Student: The target is a PD(D/E)XK endonuclease domain-containing protein from Chloroflexota: MGNTPNTDILCSNIEGTRFVHVQVKTFVPGGRTCSVGMKSEKNFGENFFWVLGGIPEPESKSDFVYYVIPSSVMAKEISKAHQAWLESPGKKGQEHNDSMIRIVTLPPHTSFTGWDVSEYQNRWDLIEQKLKE

The starting nanobody is: QVQLVESGGGSVQAGGSLRLSCAASGYTFSDYNYAWFRQAPGKGDERVAVIYTGSGKTNYADSVKGRFTISQDNAKNTVYLQMNSLKPEDTALYYCASTHPDDPGQVVDNWGQGTQVTVSS

Predicted structure:
Amino acid sequence: MGNTPNTDILCSNIEGTRFVHVQVKTFVPGGRTCSVGMKSEKNFGENFFWVLGGIPEPESKSDFVYYVIPSSVMAKEISKAHQAWLESPGKKGQEHNDSMIRIVTLPPHTSFTGWDVSEYQNRWDLIEQKLKE
Amino acid sequence: QVQLVESGGGSVQAGGSLRLSCAASGYTFSDYNYAWFRQAPGKGDERVAVIYTGSGKTNYADSVKGRFTISQDNAKNTVYLQMNSLKPEDTALYYCASTHPDDPGQVVDNWGQGTQVTVSS
């Protein structure tokens, strides 16, 4: 079955009767942003989640960091941020191009658009709930 | 040097009004976008309003829609927050933030130090 090329993981319950799609994107912990790509603007339904994984450098003692974000939330917030980007002028008054770049600001850095993903840290329960429903 | 300075805070009764100012210096004012954030005791930061200086477009948090208005005065390099129908829950340290409009990440570049607003019941 053809999923989008961005579906990394398909999860199921033990009975094989419920399914959740997971798209994974990675970043280095401490970085300001995580690139999520243009398809993040599309809502893939209630059984699709983004997992932004902070992967420490091999010799670091830092912990892994995870944000589990529903597709509906990602689509809403990324679309809003990108629309604001397109509607604002550049530094020299130029129009911003409709680029393919889509970005999530990572805690502790602050998003100017006000979206704070810290409430999604380790929200594996959101996926578990869909596998039980 | 680049600096954001807030003013206009103070104490006011519930139902009252205040106007905050955020003066930007060391900037070419229209080269940046501005927002007002607040931090209430024991709570995290909340963006209450944003203005995109090039277009004049604004956006508001649901908690302040219809009560607060963000505006700009390009001649004075100043962003304002008009706060009407103030409630005790609006009590917070208010501060402004800027971001570069060419940064697709839209991460805050600079913060002001804040001005206190206290709303008594």

Where do they meet?

Tutor: At the target's loops around K91 and F112, with W85 on a helix and I101 nearby. Numbering is sequential along each chain, not an antibody scheme. All structures and binding effects here are computed, not measured.

Student: What does the binder edit V107Y do in CDR3?

Tutor: Computed binding goes down. Valine packs against the target's R32 and T105, and tyrosine may be too bulky there, though the variant has no reliable pose to inspect.

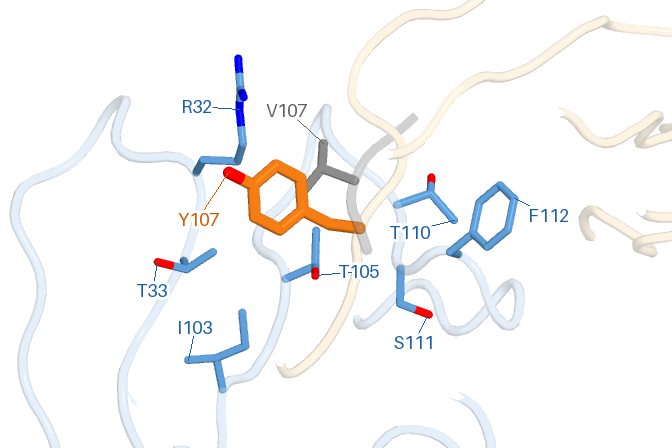
V107Y near target R32 and T105, with the old side chain gray, the new one orange and target residues blue. Dashes in these pictures mark polar contacts in a single prediction; the text counts only contacts that most of the models share.

Student: And its neighbor, V108R?

Tutor: It is expected to be a much weaker binder. Valine lies against target T110 and F112 and forms a backbone hydrogen bond with T110. The new pose is uncertain, but a long, charged side chain probably suits that spot poorly.

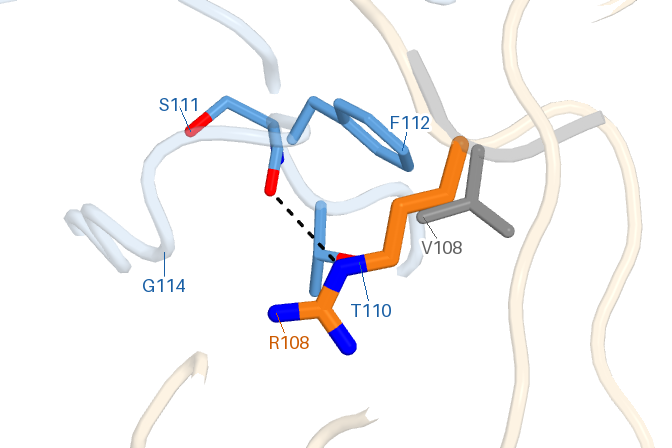
V108R with target T110, S111 and F112.

Student: What about D102K, D103A, Q106E and V108P, all in CDR3?

Tutor: They are predicted to be very harmful, leaving no dependable pose. D102 hydrogen bonds to target K91 and H96, so lysine could bring repulsion from K91. Proline also lacks the backbone NH that V108 may offer target T110. Neither can be blamed alone.

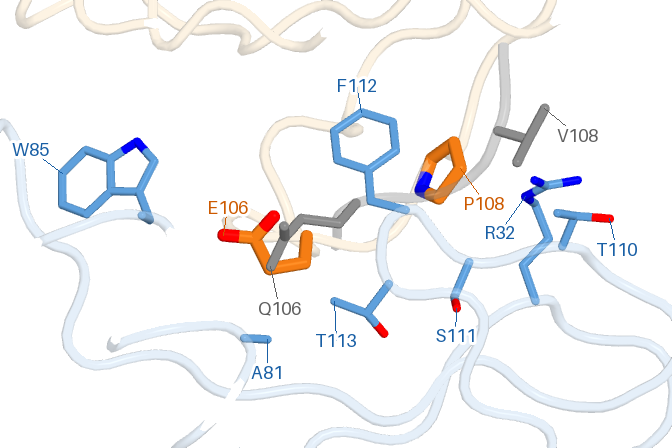
Q106E and V108P with target W85, T110 and F112.

Student: D31Y in CDR1, with G105I, V107F and D109N in CDR3?

Tutor: Computed binding falls sharply, and the pose is unresolved. D31 originally rests on target K91, while G105 and D109 only graze the target. Another ring at binder position 107 fits the crowding idea without isolating it.

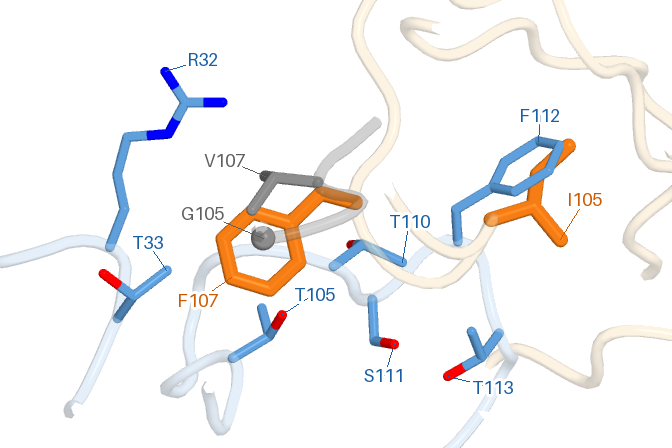
V107F and G105I, laid onto the earlier design's pose, near target R32, T105 and F112.

Student: A97S, at the base of CDR3?

Tutor: That variant is a far poorer predicted binder, with no trustworthy pose. Alanine hardly reaches target F112, so the contacts don't explain the size of the drop.

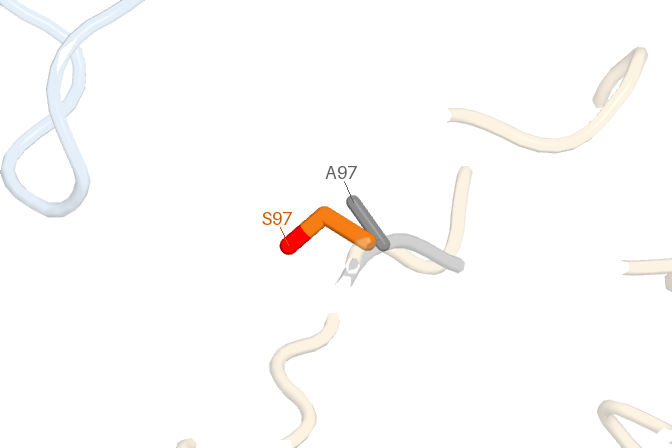
A97S, with no target residue close enough to draw.

Student: N33D in CDR1 with Q106G in CDR3?

Tutor: The pair is predicted to destabilize the complex. N33 touches target F112, and Q106 hydrogen bonds to the backbone of target A81 and F112. Glycine may loosen the loop, but no clear pose emerges to check this.

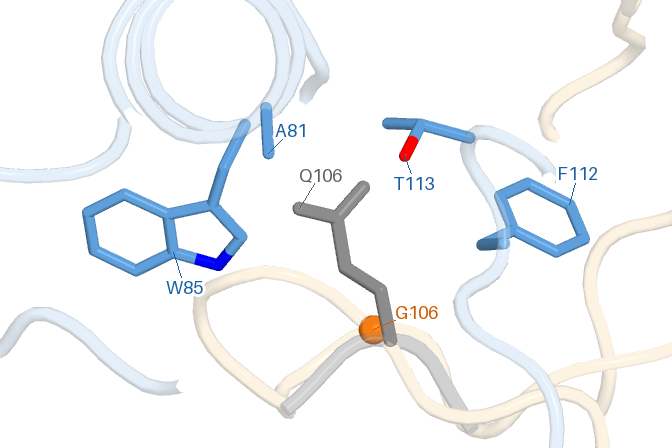
Q106G with target A81, W85 and F112.

Student: Y52F in CDR2 with H100D in CDR3?

Tutor: Computed binding goes up, making this the running best. Phenylalanine keeps tyrosine's contact with target S88. Where histidine just brushes target K91, aspartate forms a salt bridge with it. That plausibly outweighs binder D102's lost hydrogen bond to target H96, although the edits aren't separated.

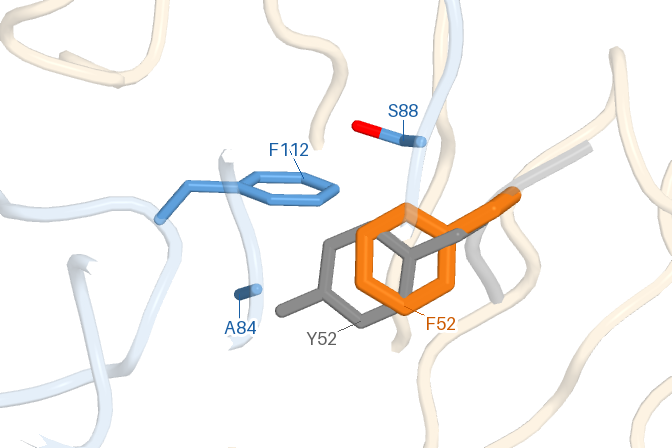
Y52F with target A84, S88 and F112.

Student: On that design, Y34D in CDR1, S55A in CDR2, and D100G and P104F in CDR3?

Tutor: This is expected to be a weaker binder. Positions 34 and 55 keep their contacts, and F104, like proline, touches target W85. Glycine, however, gives up the salt bridge to target K91, while binder P101 and D102 lose hydrogen bonds to the same loop. That loosened hold may explain it.

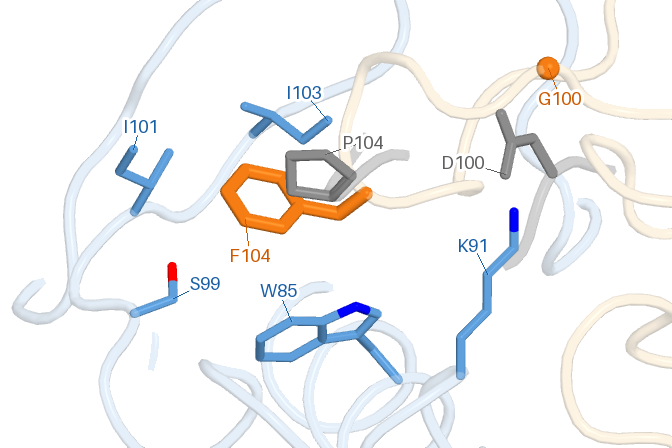
P104F and D100G with target W85, K91 and I101.

Student: T99A alone, in CDR3?

Tutor: It is predicted to be helpful and becomes the running best. Both residues contact target F112, and binder D103 loses a salt bridge to target R32, so the contacts show no obvious gain. Perhaps a smaller, nonpolar side chain accommodates the ring better.

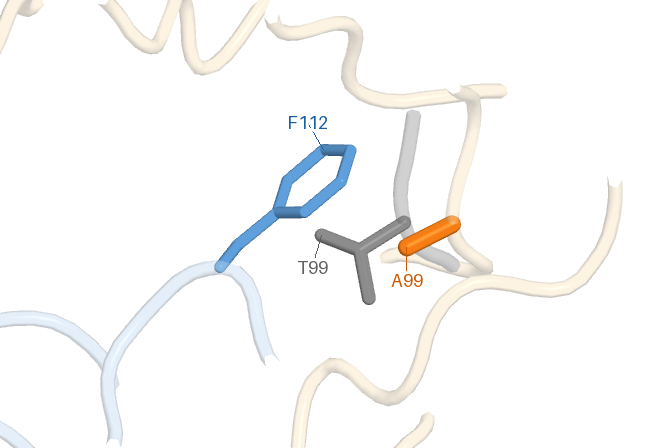
T99A with target F112.

Student: D31W and A35Y in CDR1?

Tutor: Computed binding goes down steeply. Tryptophan still meets target K91, but tyrosine scarcely touches target F112, where alanine sits snugly. Binder N33 and F37 lose that ring too, suggesting that added bulk displaces it, despite new contacts in CDR3.

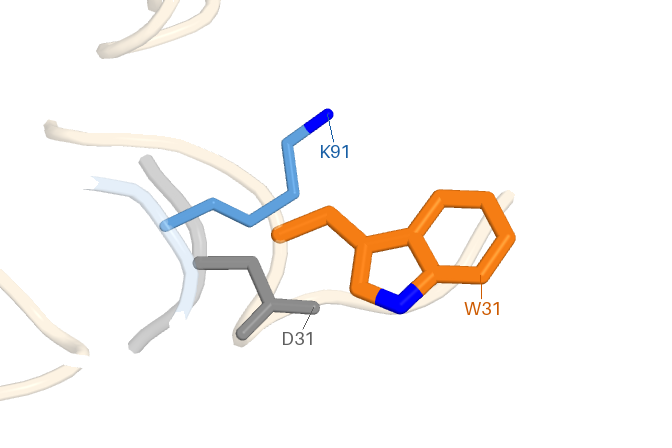
D31W with target K91.

Student: G54N in CDR2, with A99R, P104K and Q106L in CDR3?

Tutor: Together they are predicted to destabilize the complex severely. N54, R99 and K104 gain hydrogen bonds to target G90, S88 and H82, respectively, and L106 keeps the backbone bond to target F112. But K104 approaches the like-charged target R102, and framework R47 loses its hold on target S111, F112 and G114. Those costs may dominate.

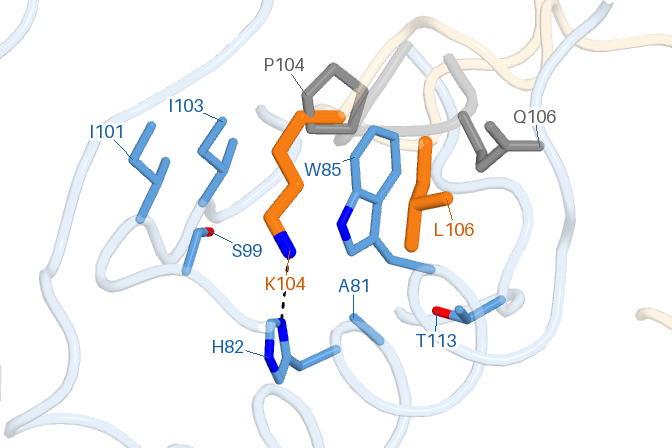
Q106L and P104K with target A81, H82, W85 and I101.

Student: A35M in CDR1 with V50T in CDR2?

Tutor: It is a poorer predicted binder. Both positions still touch target F112, but binder F37 slips off it and R47 loses hydrogen bonds to the target's S111 and F112 backbone. A larger or more polar lining may seat the ring differently.

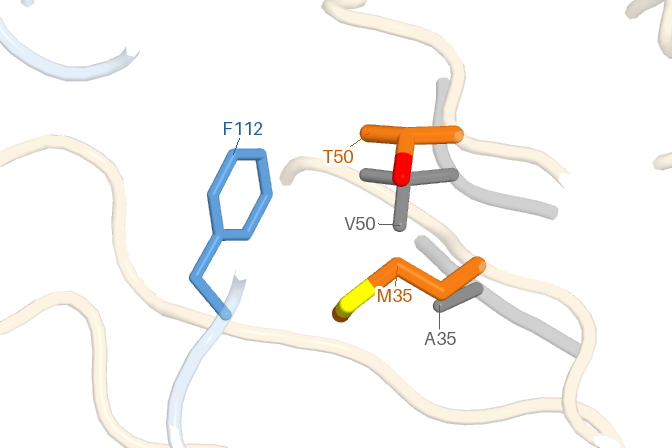
A35M and V50T with target F112.

Student: N33D, F52Y, G105A and Q106G, across all three CDRs?

Tutor: The set is predicted to be harmful. D33 stays on target F112, Y52 trades target T113 for P89, and A105 adds contacts with target I103 and T113. G106 keeps its backbone bond but loses glutamine's packing against target F112 and T113, a possible cause.

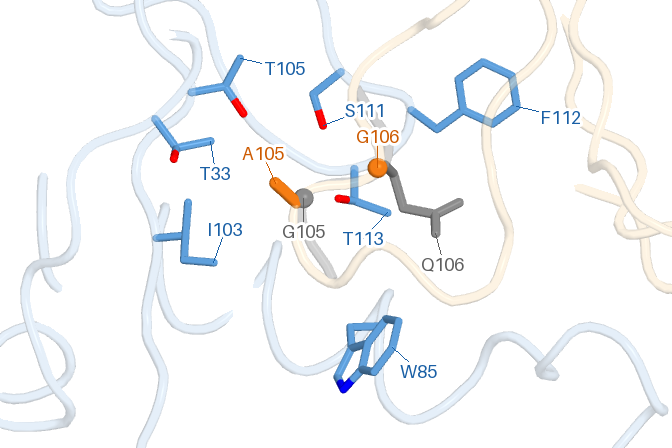
G105A and Q106G with target I103, S111, F112 and T113.

Student: K57R in CDR2?

Tutor: It is predicted to be harmless but no improvement, so lysine stays. Either positive side chain forms a salt bridge with target E87, and arginine's extra hydrogen bond to that residue's backbone brings no evident benefit.

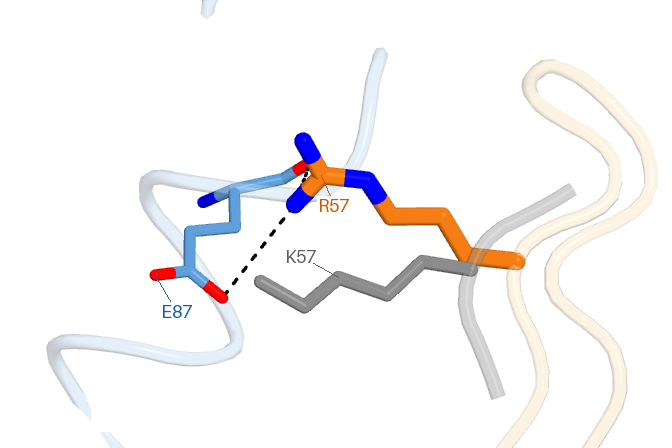
K57R with target E87.

Student: N33D in CDR1, G54N and S55N in CDR2, and Q106R in CDR3?

Tutor: This is expected to be a stronger binder and becomes the running best. N54 hydrogen bonds to the target backbone at G90 and K91, where glycine only skims P89. N55 keeps serine's contact with target P89 and adds a bond to the E87 backbone. R106 retains glutamine's contacts and adds a hydrogen bond to target S88, while D33 stays on target F112. The added bonds probably help, but N33D and G54N also occur in poorer variants, and no edit earns credit alone.

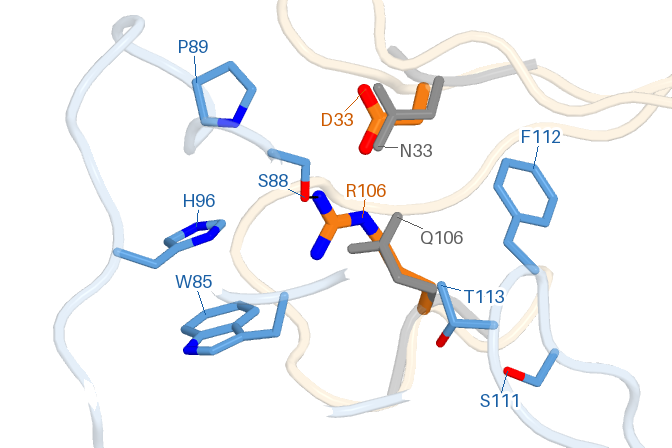
Q106R and N33D with target S88, F112 and T113.

Student: Which design is best overall?

Tutor: That last one, a far better predicted binder than the start, with a confidently modelled interface. It carries N33D, Y52F, G54N, S55N, T99A, H100D and Q106R: QVQLVESGGGSVQAGGSLRLSCAASGYTFSDYDYAWFRQAPGKGDERVAVIFTNNGKTNYADSVKGRFTISQDNAKNTVYLQMNSLKPEDTALYYCASADPDDPGRVVDNWGQGTQVTVSS

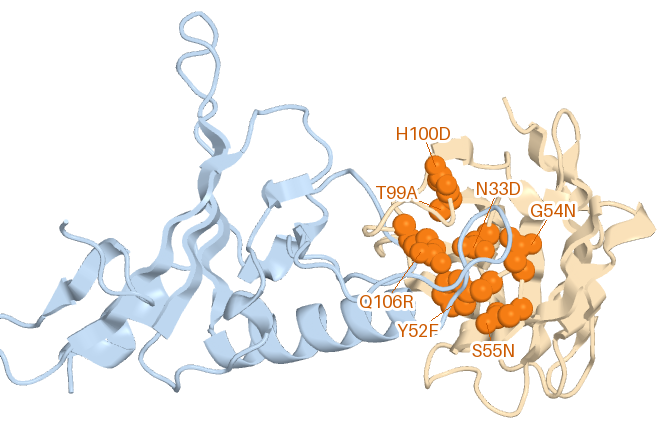
The final complex, with the target pale blue, the binder pale orange and changed side chains as orange spheres.

Student: So what does this target want from a binder?

Tutor: The predictions favor enclosing target F112 with compact, nonpolar A35, V50, A97 and A99, alongside framework F37, while R47 hydrogen bonds to that loop's backbone. They favor acidic D100 and D102 at target K91, a positive residue at binder position 57 facing target E87, and asparagines at 54 and 55 to bond with the nearby target backbone. In CDR3, they favor P104 against target W85, a long side chain such as arginine at 106, and valines at 107 and 108.

They disfavor a ring at binder position 107, arginine at 108 and serine at 97. Less certainly, since those edits come in groups, they argue against bulk at 35, glycine at 100 or 106, and positive charge facing target K91 or R102.